The target is a winged helix-turn-helix domain-containing protein from an unclassified Streptomyces.

Target sequence: MGRTRAAVLHAIATHPGCNTAELAAVLGIGPSGASQHATVLRQAGLVTTLRHRNSAVHTPTSTGLSLLMLHN

Starting nanobody, numbered sequentially along the chain: QVQLQESGGGLEQAGDSLRLSCAASGLTSSTYAMGWFRQAPGKEREFVAYISSNGGFTYYTNSVKGRFTISRDNAKNTVYLQMNSLKPEDTAVYYCARAALGYYLNRPEAYDYWGQGTQVTVSS

Backbone model:
Amino acid sequence: MGRTRAAVLHAIATHPGCNTAELAAVLGIGPSGASQHATVLRQAGLVTTLRHRNSAVHTPTSTGLSLLMLHN
Amino acid sequence: QVQLQESGGGLEQAGDSLRLSCAASGLTSSTYAMGWFRQAPGKEREFVAYISSNGGFTYYTNSVKGRFTISRDNAKNTVYLQMNSLKPEDTAVYYCARAALGYYLNRPEAYDYWGQGTQVTVSS
Repeated sequence: MGRTRAAVLHAIATHPGCNTAELAAVLGIGPSGASQHATVLRQAGLVTTLRHRNSAVHTPTSTGLSLLMLHN
Repeated sequence: QVQLQESGGGLEQAGDSLRLSCAASGLTSSTYAMGWFRQAPGKEREFVAYISSNGGFTYYTNSVKGRFTISRDNAKNTVYLQMNSLKPEDTAVYYCARAALGYYLNRPEAYDYWGQGTQVTVSS
């Protein structure tokens, strides 16, 4: 997984339930970039995105969290 | 200044329980994930447990799974480690730490602020 996608996954895992605007702010990027990265992670099964009120919120899956752990 | 202070360490017998606390001051908020690490004499600091910023996700090293529970009270800026069924192998200095971005969460390099540690000793 590339450094950018690893950083996005890390941000979601450390701030579960964040919306796309919050994710963009944590990463220091634009909202469309954050949305694109979250979509890639969702399609890969590493993040779940749910509609809450009028926002999309992002949460790691167990697979996504496991990728942020170094296994020996 | 950001400071993390562990407390609750002590001398216990195998099978006993102990709860550690990690109080944050200066900076740390509910927006940061936290971890517990431990270091036994002559060994490297090893990962114990992780908790996300809102407490919704936790992760444990295999040797403590089912015995230790990490939790947090964000109103008090405090993270806890409940240690049940203690074993002599749990003897170590326990550190809490604040997670940073861009690293494996079970590696010390992923953490940018560390407490001073609290000693836990478990006799057989």

All structures and outcomes here come from comparing computed models, and none has been measured.

## Variant 1

S52D/F57Y/G102H is predicted to be damaging relative to the starting nanobody, the first parent. It adds a charge and a hydroxyl to CDR2 and puts a ring on a flexible CDR3 glycine. Neither design docks convincingly, so contacts cannot explain the loss.

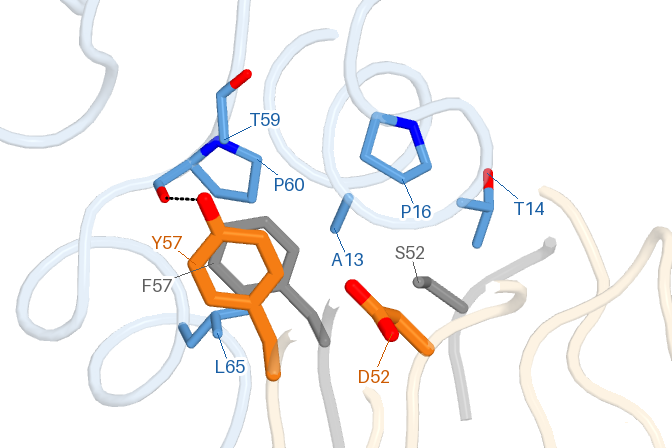
Binder replacements F57Y and S52D near target A13, T14, P16, P60 and L65, with old side chains gray, new ones orange and target residues blue. The close-ups each come from a single predicted structure, whose polar contacts are dashed; the description keeps to bonds found in a majority of the models.

## Variant 2

Y50E, in CDR2, is also predicted to be damaging. An aromatic ring gives way to an acidic side chain, but with both placements uncertain, the cause is unclear.

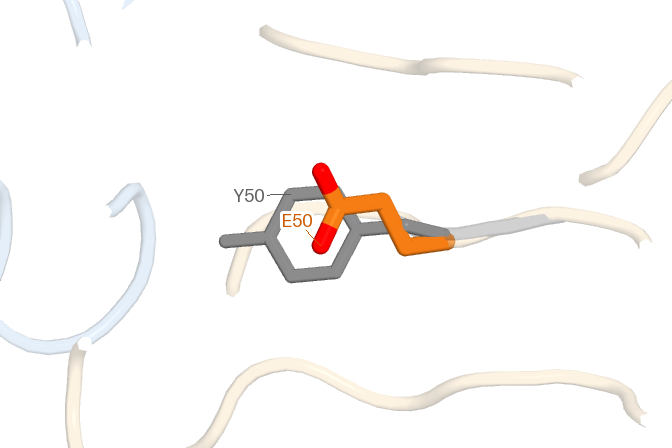
Y50E, with the old binder overlaid on the new pose and no target residue close enough to draw.

## Variant 3

For S53P/G102H/L105G, the prediction is damaging. Proline stiffens CDR2, while CDR3 gains a histidine and loses a hydrophobic side chain. No reliable complex emerges to show which matters.

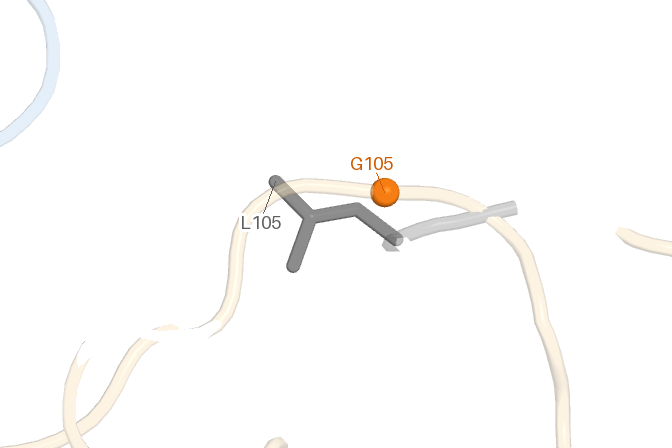
L105G, with the old binder overlaid on the new pose and no target residue within drawing range.

## Variant 4

A33N/Y50V is predicted to be damaging. It makes a small CDR1 residue larger and polar and removes the CDR2 tyrosine. Both replacements of Y50 have now come with a loss, although this one is not isolated and the docking remains unresolved.

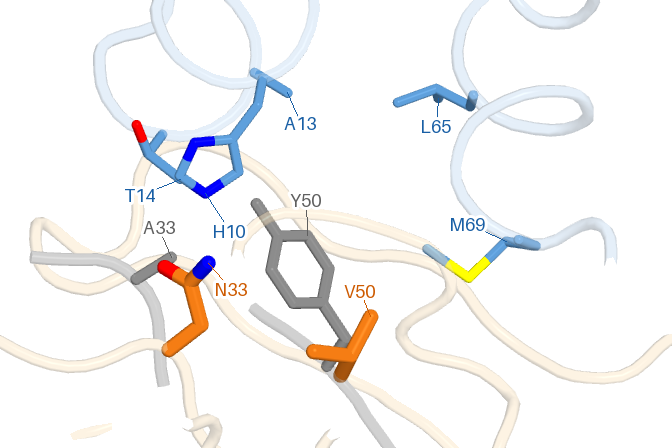
Binder Y50V and A33N with target H10, A13, T14, L65 and M69.

## Variant 5

The models rate T58G/L101F/N106K as damaging. It combines a more flexible CDR2 with an added ring and positive charge in CDR3. Again there are no trustworthy contacts to interpret.

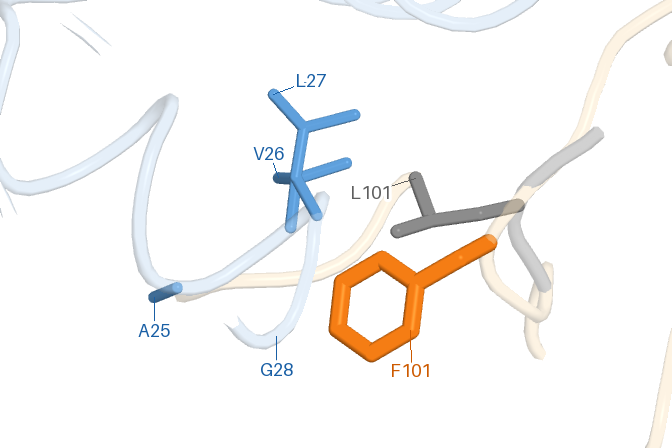
Binder L101F near target A25, V26, L27 and G28, with the old binder overlaid on the new pose.

## Variant 6

Y59N is predicted to be damaging. The CDR2 side chain becomes smaller and more polar, and the nanobody still has no well-defined position on the target. The starting sequence remains the parent.

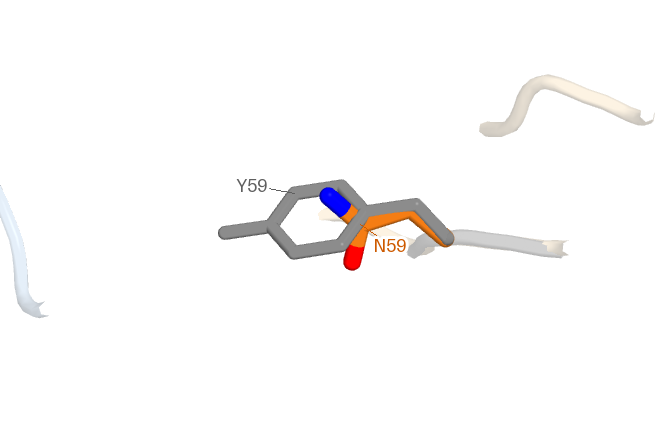
Y59N, with the old binder overlaid on the new pose and no target residue near enough to show.

## Variant 7

F57I/Y59I/Y103F is predicted to be strongly advantageous, and it becomes the parent. For the first time, the complex is modelled with confidence. In CDR2, binder I57 nestles against target P16, P60 and L65, and binder I59 rests on target M69. In CDR3, F103 only grazes target H10.

These CDR2 partners are all nonpolar, so compact, branched hydrocarbon side chains plausibly suit them better than aromatic rings do. That would also fit the poor showing of polar asparagine at position 59. Still, the three replacements arrive together, and none can claim the gain alone.

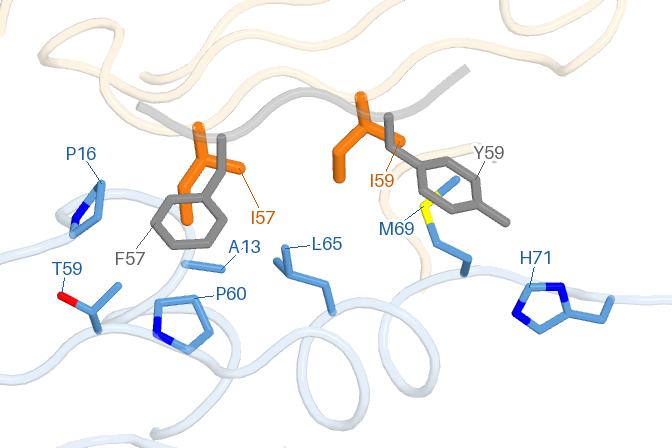
Binder F57I and Y59I beside target A13, P16, P60, L65 and M69.

## Variant 8

Y104L, in CDR3, is predicted to be damaging. The leucine touches the same target residues as the tyrosine, L68, M69 and L70, while a hydrogen bond from the binder's T31 backbone to target H15 disappears. A broad ring may cover this hydrophobic stretch more fully: having the same neighbors does not guarantee the same fit.

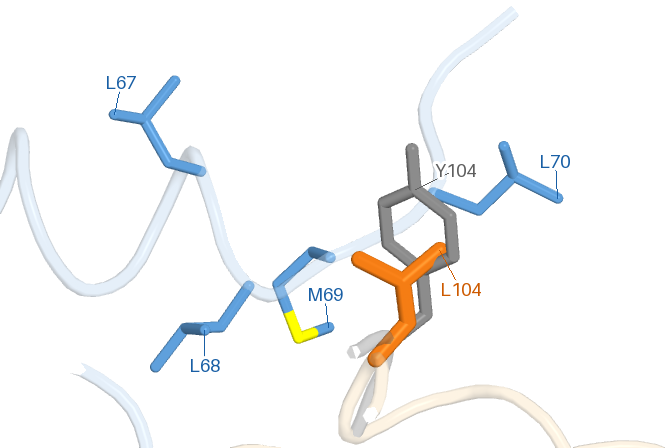
Binder Y104L alongside target L67, L68, M69 and L70.

## Variant 9

F103H/L105S is predicted to be severely damaging. In the parent, binder F103 brushes target H10, while binder L105 leans on target H10 and L68 and forms a main-chain hydrogen bond with L68. With both side chains more polar, the docking becomes unreliable. Lost hydrophobic contact is a likely cause, though the two effects cannot be separated.

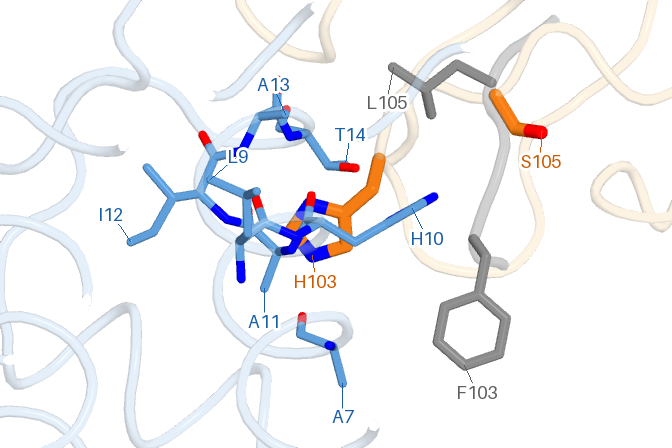
Binder F103H and L105S near target L9, H10, A13 and T14, with the variant overlaid on the earlier design's pose.

## Variant 10

The prediction for A99I is advantageous. This CDR3 alanine has no consistent partner, whereas isoleucine reaches target T14, probably filling space beside the threonine. The gain comes despite losing the binder T31 bond to target H15 and the binder L105 contact with target H10, so neither seems essential. I99 is carried forward in the new parent.

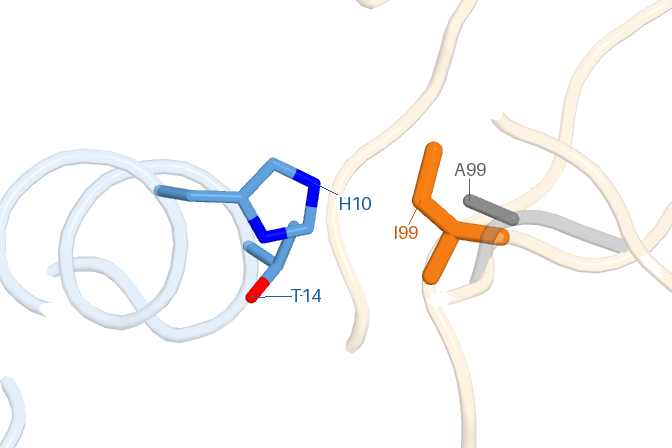
Binder A99I next to target H10 and T14.

## Variant 11

S29F is predicted to be tolerated, with essentially no change. Neither serine nor phenylalanine at this CDR1 position keeps contact with the target. The bond from binder T31 to target H15 returns without evident benefit, again suggesting a minor role. The parent keeps S29.

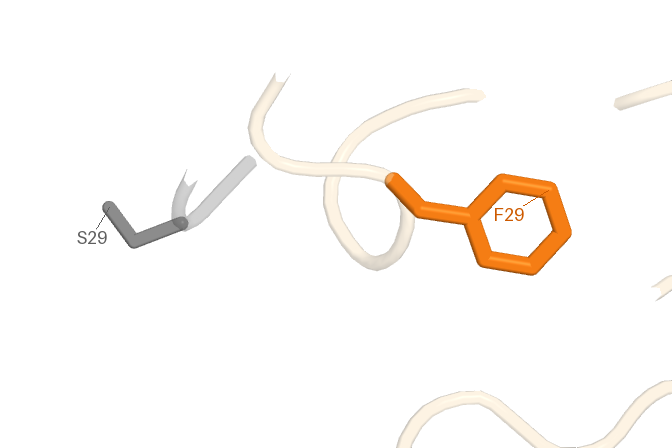
S29F, with the old binder overlaid on the new pose and no target residue close enough to draw.

## Variant 12

G56A, in CDR2, is predicted to be tolerated and about neutral. Glycine makes no lasting contact, and alanine just skims target P16. There seems to be room for a methyl group but little for it to do. The parent is unchanged.

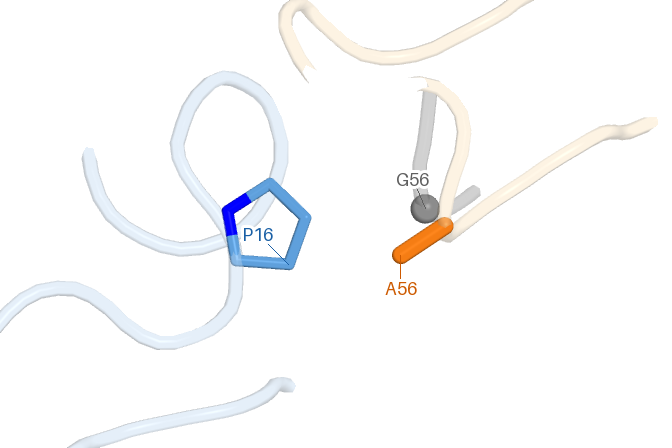
Binder G56A near target P16.

## Variant 13

L105P comes out as severely damaging in the models. The parent's leucine meets target L68 through both its side chain and a backbone hydrogen bond; with proline, no dependable pose remains. Proline lacks a backbone NH, restricts the loop and offers less hydrophobic reach, any of which could disrupt this pairing.

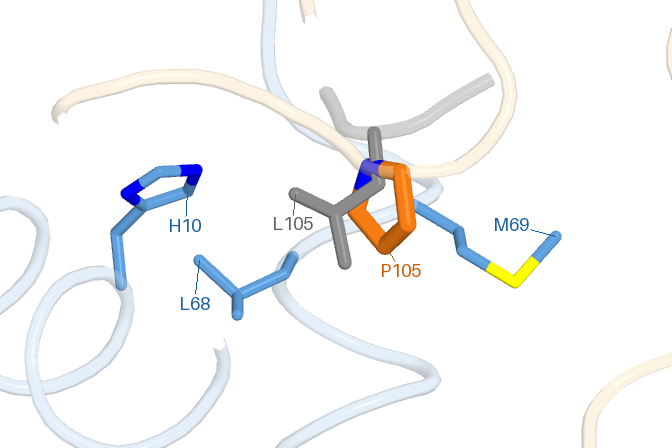
Binder L105P with target H10, L68 and M69.

## Variant 14

S53G/I59V/R107N is predicted to be highly damaging. In the parent, binder S53 hydrogen-bonds to the backbone of target T14 through both its main chain and its hydroxyl. Binder I59 lies against target M69, and binder R107 against target L70. All three side chains shrink, and the pose becomes uncertain. Several supports may weaken at once, so no single replacement can be blamed.

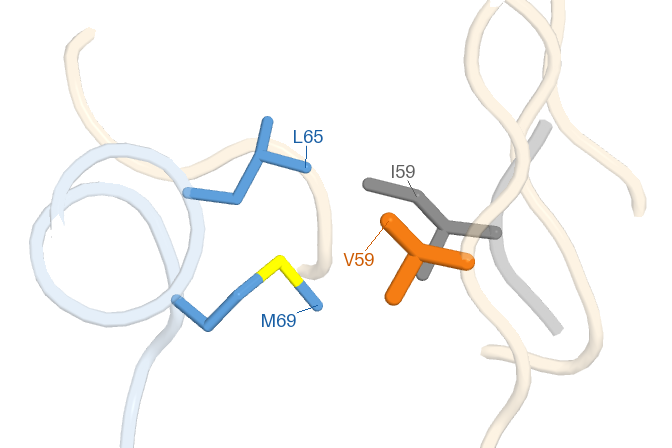
Binder I59V beside target L65 and M69.

## Variant 15

A33R/A100H is predicted to be very damaging. In the parent, binder A33 sits against target T14, and the backbone of binder A100 hydrogen-bonds to target H10. The variant no longer docks reliably. Both alanines lie close to this target helix, so one or both bulky replacements probably crowd it.

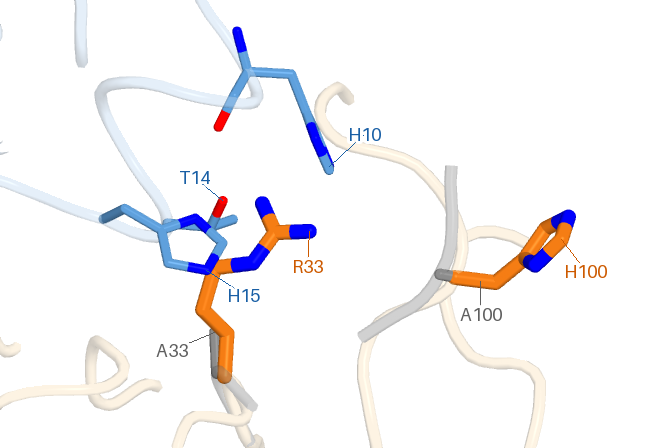
Binder A33R and A100H near target H10, T14 and H15, with the variant overlaid on the earlier design's pose.

## Variant 16

G56A/L101P is predicted to be advantageous, and both replacements are kept. Binder A56 again skims target P16, while P101, like the leucine before it, only brushes target H10. Since G56A alone is neutral on this same parent, the gain probably comes from L101P or from the combination. The contacts do not explain it, but proline may hold CDR3 in a useful shape.

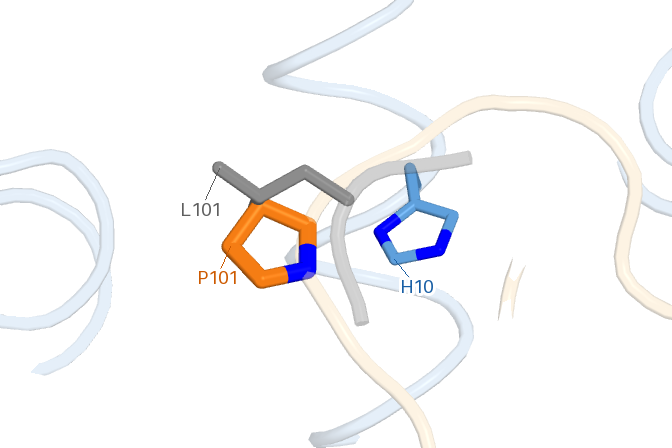
Binder L101P near target H10.

## What the target wants

The best design overall is variant 16, carrying G56A/F57I/Y59I/A99I/L101P/Y103F. It is predicted to be far better than the start, with a confidently modelled interface.

Final sequence: QVQLQESGGGLEQAGDSLRLSCAASGLTSSTYAMGWFRQAPGKEREFVAYISSNGAITIYTNSVKGRFTISRDNAKNTVYLQMNSLKPEDTAVYYCARIAPGFYLNRPEAYDYWGQGTQVTVSS

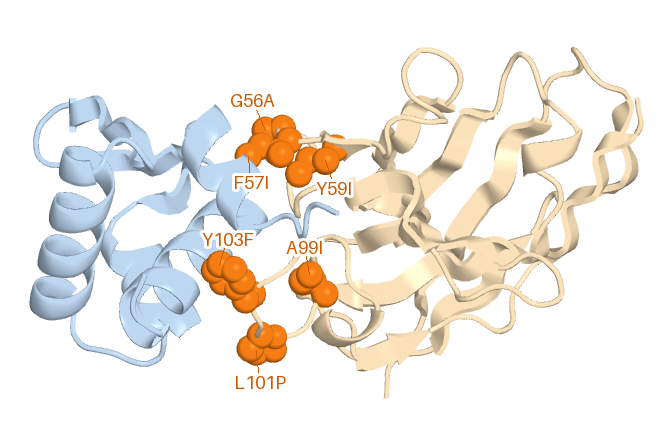
The whole final complex, with the target pale blue, the binder pale orange and side chains that differ from the start as orange spheres.

The predictions favor hydrophobic coverage of target L65 to L70 and the nearby prolines. On the binder, that means isoleucine at 57 against target P16, P60 and L65, and isoleucine at 59, joined by framework F47, against target M69. In CDR3 they favor phenylalanine at 103, which in the final model reaches target M1, A6, L67 and L68; an aromatic ring at 104 over target L68 to L70; and leucine at 105, with its backbone bond to target L68. Binder N106 and R107 extend the contact along target L70.

Polar groups in the favored design mostly meet the target's backbone: binder Y50 bonds to target A13, S53 to T14, N54 to P16, and N106 to L70. Around target T14 and H10, the models favor isoleucine at binder 99 and small residues at 33 and 100. Proline appears to suit binder position 101.

The predictions argue against proline at binder 105, leucine at 104, and making 103 and 105 polar together. They also disfavor enlarging 33 and 100 together or trimming 53, 59 and 107 together, although the individual contributions in these combinations remain unknown.